Interviewer: The target is the flagellar secretion chaperone FliS from Atribacterota: MNAYMNVVRSYKQNDIDTSSPLRLVVLLYDGAIRFFQLSEKAYSEGDTGKARMYILRAEKIILELLSSLNFEEGGEIAENLANLYRFIIGHCAEINETKYREIIGANCKILTGLREAWSQLEREPNPE

The starting design is an 80-residue minibinder: MSILSPSMMKIIADLAIDLVEVAVEQAMESDDEDAKKEAKKKQKKFDKLLDEYNDEKDDEKKLEKLLAMVDIVEELWEMQ

Folding the sequences together gives this model.
Amino acid sequence: MNAYMNVVRSYKQNDIDTSSPLRLVVLLYDGAIRFFQLSEKAYSEGDTGKARMYILRAEKIILELLSSLNFEEGGEIAENLANLYRFIIGHCAEINETKYREIIGANCKILTGLREAWSQLEREPNPE
Amino acid sequence: MSILSPSMMKIIADLAIDLVEVAVEQAMESDDEDAKKEAKKKQKKFDKLLDEYNDEKDDEKKLEKLLAMVDIVEELWEMQ
Repeated sequence: MNAYMNVVRSYKQNDIDTSSPLRLVVLLYDGAIRFFQLSEKAYSEGDTGKARMYILRAEKIILELLSSLNFEEGGEIAENLANLYRFIIGHCAEINETKYREIIGANCKILTGLREAWSQLEREPNPE
Repeated sequence: MSILSPSMMKIIADLAIDLVEVAVEQAMESDDEDAKKEAKKKQKKFDKLLDEYNDEKDDEKKLEKLLAMVDIVEELWEMQ
């Protein structure tokens, strides 16, 4: 069924119910989204150096998320996340004048969807 | 049982530092004197928490201080 639910059920309820680790993961997504948005703003204002700095900061967050994945417990979900993170990183490497807004928009859309999925996992009641 | 590795806690702390810096820079660019004052007050509170976080040896207390740092980031974000 849902590999996430199996992983959550293998932890003690009170450890998962604090939700503190999940909140920090959501912050990582929100931080990356914010840096991509700040990059687009800096680019539109002609500050290409600042725009590049924000891309690199966002990319660093995604790289750390990728490196932190637990494939043994996460299974297919962890593999799907890895593919999405690698896709985002590839977009950062290919960003250019003609596709700047398109690439940032695509990356932010993916990250927003992932953030909402993580937030929903945090709010789901644990089985008893 | 910890989901957070020591490297992940460091990344979150570094992210919090970066986000506070960005938020304060943006507040200083506004004409709102109350926002400038509040942003500097929150930055001082953040810096104190960061020092306590760096000195903390107990993993559970260290996580608590990290979460308090994140609270300040979110407060600054809401001011934007």

How does it sit?

Designer: Every structure and outcome here is computed, with each edit's effect inferred from a predicted interface rather than measured. The binder's first helix lays Met8, Ile12, Leu15 and Leu19 along target Leu24, Leu28, Gly31 and Phe35. From its third helix, Asp71 and Glu74 form salt bridges with target Arg23, while Trp77 covers target Asp30, Gly31 and Arg34. This design is our first reference.

Interviewer: Would binder edits Ile3 to Leu and Leu63 to Ile be worth keeping?

Designer: Not especially; predicted binding barely changes, so the reference stays. Loop position 3 trades contact with target Pro21 for a brush with Val25, and third-helix position 63 loses its faint touch on target Leu24.

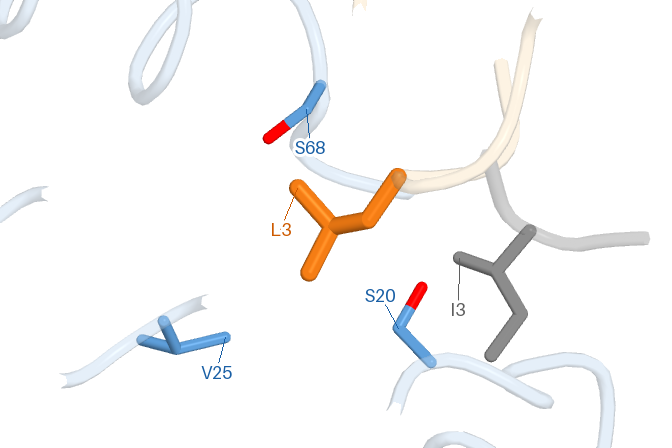
Ile3 to Leu near target Ser20, Val25 and Ser68, with the old side chain gray, the new orange and the target blue. Here and below, any dashes link polar atoms that lie close in one sampled model; a bond that most other predictions lack is treated as absent in the text.

Interviewer: Does binder Met1 to Tyr damage the interface?

Designer: No, predicted binding holds, without displacing the reference. The terminal methionine has no lasting contact, and tyrosine only grazes target Thr18.

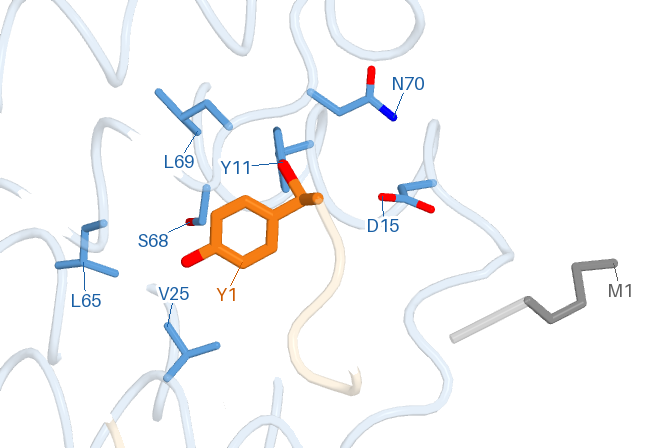
Met1 to Tyr, with target residues including Tyr11, Asp15 and Leu69.

Interviewer: Does binder Met1 to Pro leave binding better or worse?

Designer: Neither; the predictions are about equal, and Met1 stays. Proline skims target Leu69, while binder Met8 and Trp77 lose touch with target Leu28 and Asp30, respectively. The chain's tip seems to matter little.

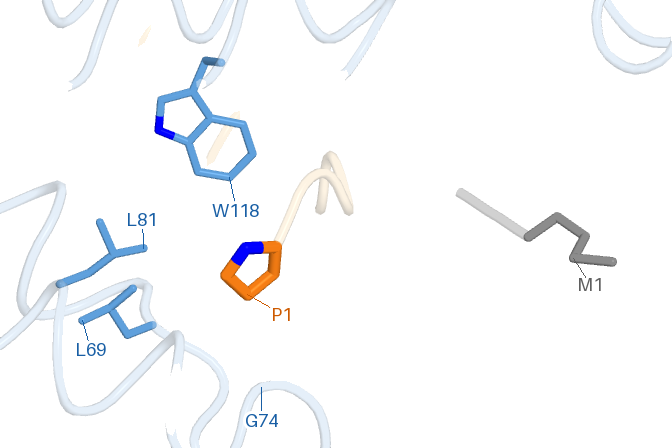
Met1 to Pro, with target Leu69, Gly74, Leu81 and Trp118.

Interviewer: Is binder Ile12 to Val worth adopting?

Designer: Not especially; modelled binding hardly moves, so isoleucine remains. Valine is a carbon smaller but still reaches target Leu24 and Leu28, apparently enough for this greasy patch.

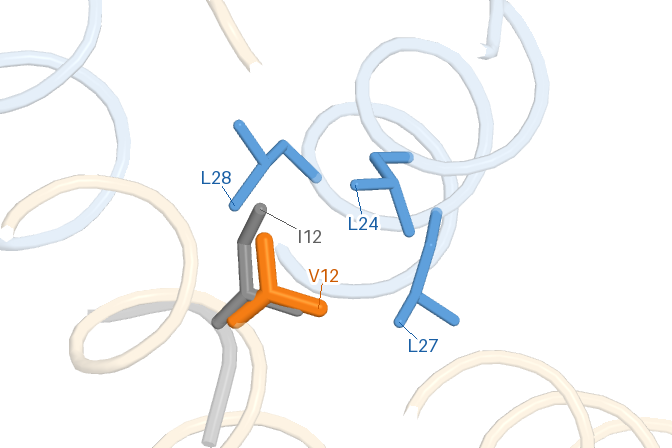
Ile12 to Val beside target Leu24, Leu27 and Leu28.

Interviewer: Would binder Gln26 to Trp harm the interface?

Designer: Yes, predicted binding suffers. This first-helix glutamine lightly touches target Leu38 and Lys41. With tryptophan the binder cannot be placed reliably, so the cause is unclear.

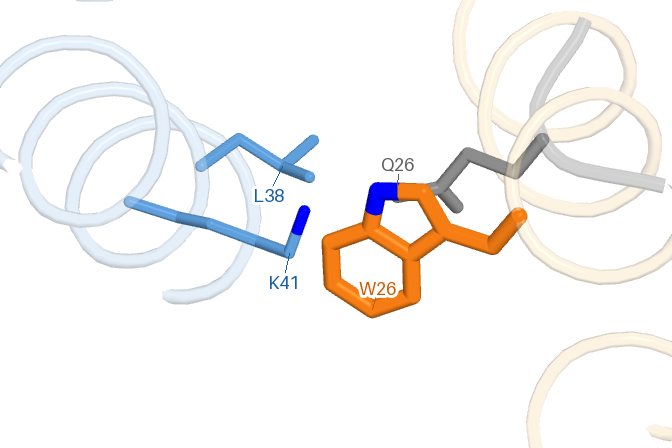
Gln26 to Trp near target Leu38 and Lys41.

Interviewer: Better or worse with binder Leu66 to Ile plus Glu74 to Ala?

Designer: Worse, by prediction, with no trustworthy pose. Leu66 only grazes target Leu24, whereas alanine cannot replace Glu74's salt bridge to target Arg23. That is a plausible cause, but the edits aren't separated.

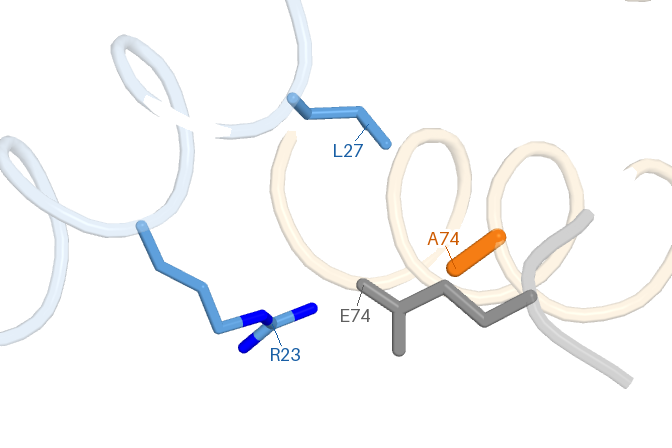
Glu74 to Ala near target Arg23 and Leu27.

Interviewer: Should we keep binder Met1 to Ser with Leu19 to Glu?

Designer: Yes, predicted binding improves, and this variant becomes the reference. Position 1 still has no stable contact. Leu19 lay against target Gly31 and Phe35; glutamate keeps Phe35 and adds a salt bridge to target Arg34. Binder Ser7 also gains a hydrogen bond to target Glu64. The charge pairing is an attractive explanation, though neither edit appears alone.

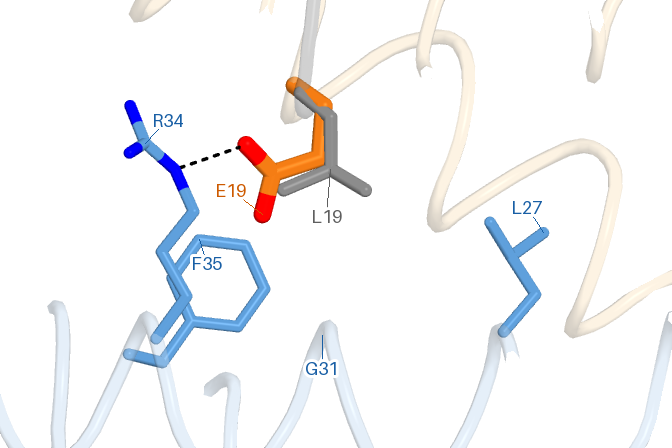
Leu19 to Glu among target Leu27, Gly31, Arg34 and Phe35.

Interviewer: Does binder Trp77 to Phe hurt the interface?

Designer: Yes, binding is expected to suffer. Tryptophan spans target Leu27, Asp30, Gly31 and Arg34, and phenylalanine holds none of them. The binder shifts, and its Asp18 and Glu25 lose salt bridges to target Arg57 and Lys50. The larger ring probably anchors the pose.

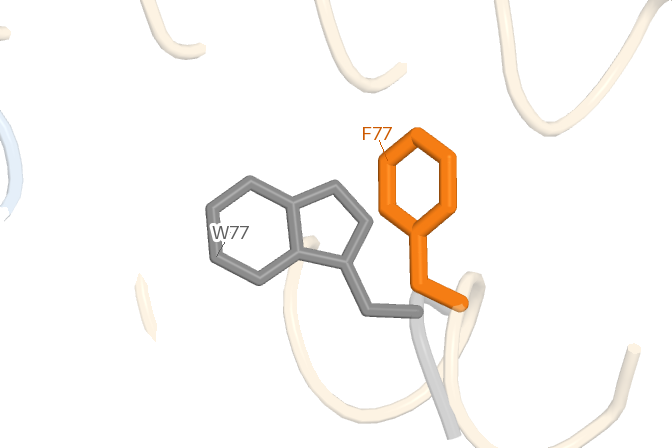
Trp77 to Phe, with no target residue close enough to draw.

Interviewer: How do binder Ser1 to Val and Glu25 to Gln compare with the reference?

Designer: Worse, in the prediction. Position 1 stays uninvolved, while neutral glutamine gives up the first-helix salt bridge to target Lys50. Binder Asp18 also loses target Arg57. I suspect the missing charge, without being able to isolate it.

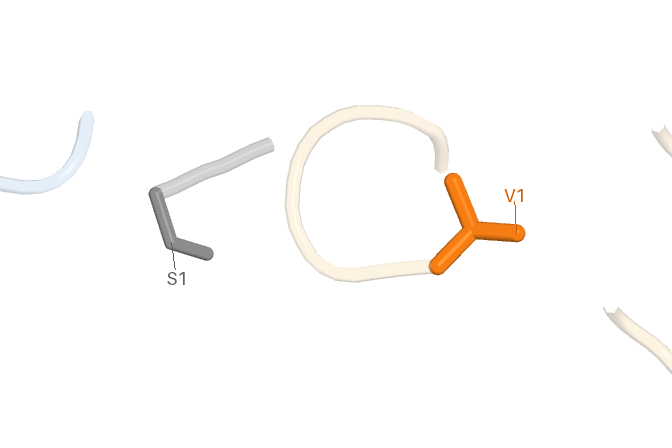
Ser1 to Val, with no target residue within drawing range.

Interviewer: Would binder Glu21 to Trp be worth keeping?

Designer: No, computed binding declines. The glutamate sits just within reach of target Arg57; tryptophan finds no partner, and the binder's Glu25 bridge to target Lys50 disappears. An acid probably suits this basic stretch better.

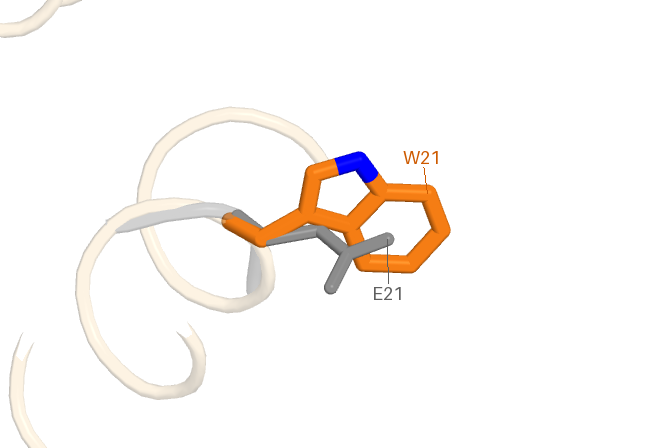
Glu21 to Trp, with no target residue near enough to show.

Interviewer: Does binder Lys45 to Glu damage the interface?

Designer: No, predicted binding benefits greatly, making this the reference. Neither side chain at this second-helix position holds on to the target, so contacts don't explain it. A more negative binder might suit the target's basic residues, but that is conjecture.

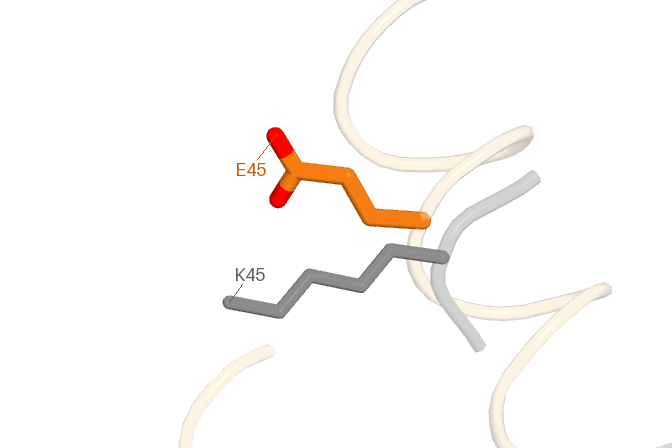
Lys45 to Glu, with no target residue close enough to draw.

Interviewer: Is binding better or worse with binder Gln26 to Leu and Glu74 to Tyr?

Designer: Worse, as modelled. Leucine rests more fully on target Leu38, and tyrosine meets target Leu27 and hydrogen-bonds to Asp30. But the bridge to target Arg23 goes, the pose moves, and binder Leu15 leaves target Phe35. The new contacts apparently don't repay the losses, and either edit could be responsible.

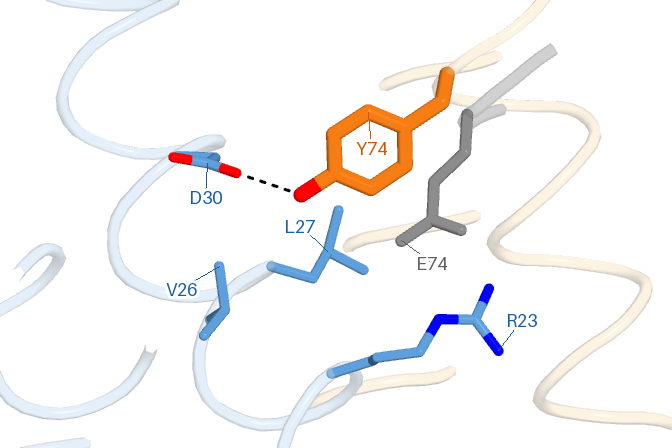
Glu74 to Tyr among target Arg23, Val26, Leu27 and Asp30.

Interviewer: Are binder Ile12 to Met and Asp71 to Phe worth adopting?

Designer: No, predicted binding falls sharply, and the placement becomes unreliable. Methionine changes the shape facing target Leu24 and Leu28, and phenylalanine removes an acid paired with target Arg23. I can't divide the blame.

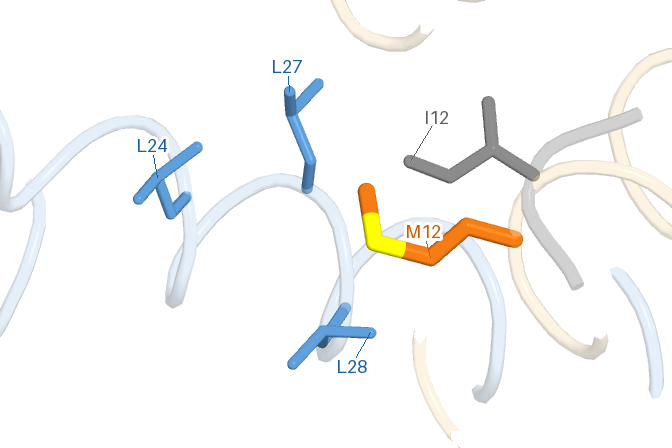
Ile12 to Met near target Leu24, Leu27 and Leu28.

Interviewer: Would binder Leu4 to Gln harm the interface?

Designer: Yes, predicted binding suffers badly. This loop leucine nestles against target Leu24, whereas polar glutamine merely brushes target Ser20. Losing that hydrophobic cover probably explains the drop.

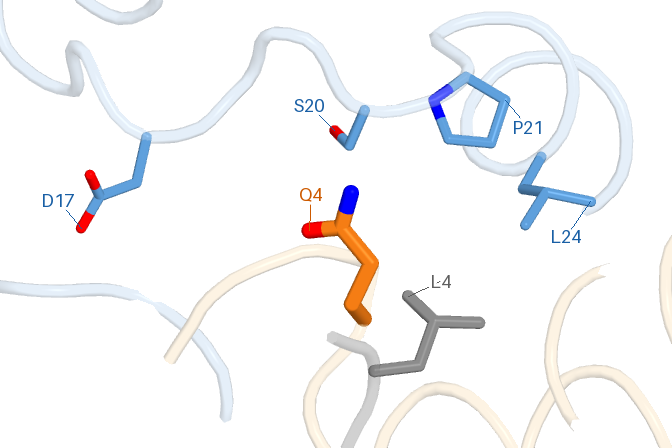
Leu4 to Gln near target Asp17, Ser20, Pro21 and Leu24.

Interviewer: Does binder Ile11 to Ala leave things better or worse?

Designer: Better, by prediction, and it becomes the reference. In the first helix, isoleucine touches target Lys60, Ile61 and Glu64; alanine keeps only Glu64. Lost contacts don't explain a gain, but perhaps a small side chain sits more comfortably beside those charged residues.

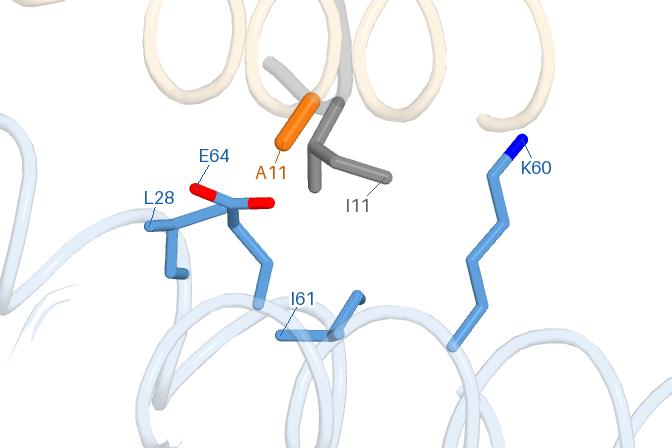
Ile11 to Ala, with target Leu28, Lys60, Ile61 and Glu64.

Interviewer: Is binder Gln26 to Val worth keeping?

Designer: No, expected binding declines steeply. The light touch on target Leu38 vanishes, along with binder Ser7's bond to target Glu64 and binder Asp18's bridge to target Arg57. Every replacement here has been more hydrophobic and appears in a poorer variant, so a flexible polar residue may suit this edge.

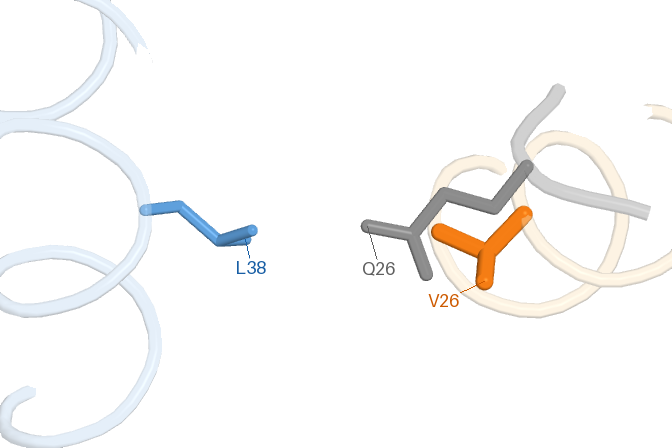
Gln26 to Val near target Leu38.

Interviewer: Do binder Ser30 to Thr and Glu74 to Asn damage the interface?

Designer: Yes, heavily, according to the prediction. Loop position 30 stays clear of the target either way. Shorter, neutral asparagine loses target Arg23 and only skims Leu27, which binder Trp77 also leaves. Every variant lacking Glu74 fares worse, which suggests it matters, although each carries another edit.

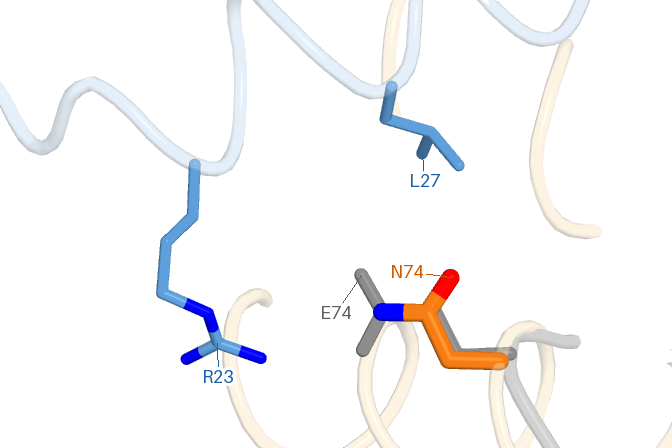
Glu74 to Asn near target Arg23 and Leu27.

Interviewer: Which design is best overall?

Designer: The one carrying Met1 to Ser, Ile11 to Ala, Leu19 to Glu and Lys45 to Glu. It has a confidently modelled interface and far better predicted binding than the start.

Its sequence is: SSILSPSMMKAIADLAIDEVEVAVEQAMESDDEDAKKEAKKKQKEFDKLLDEYNDEKDDEKKLEKLLAMVDIVEELWEMQ

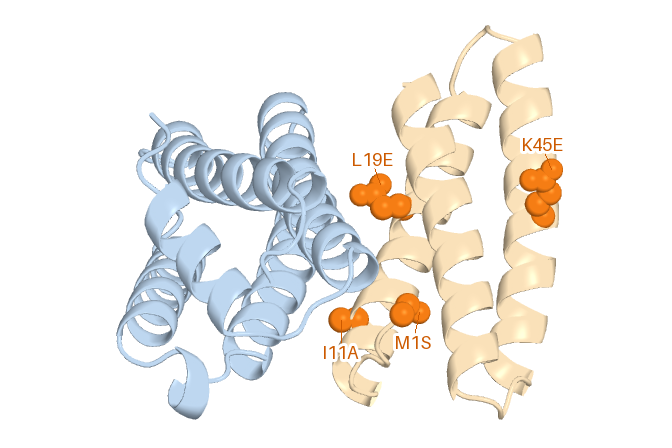
The final complex, with the target pale blue, the binder pale orange and the changed side chains as orange spheres.

Interviewer: What does this target want from a binder?

Designer: The predictions favor a hydrophobic center bordered by acids. Binder Leu4, Met8, Ile12, Leu15, Leu67 and Val70 cover target Leu24, Leu27, Leu28 and Phe35, with valine tolerated at 12. Trp77 supplies a broad ring over target Gly31 and its neighbors.

Around them, binder Asp71 and Glu74 pair with target Arg23, Glu19 with Arg34, Asp18 and Glu21 with Arg57, and Glu25 with Lys50. Facing target Glu64, the favored binder has a hydrogen-bonding Ser7 and a small Ala11. Glutamate is also preferred at 45, away from the interface.

The predictions argue against making Leu4 polar, shrinking Trp77 or replacing Gln26 with a hydrophobic residue. They also discourage removing the bordering acids, though that evidence comes mostly from paired edits.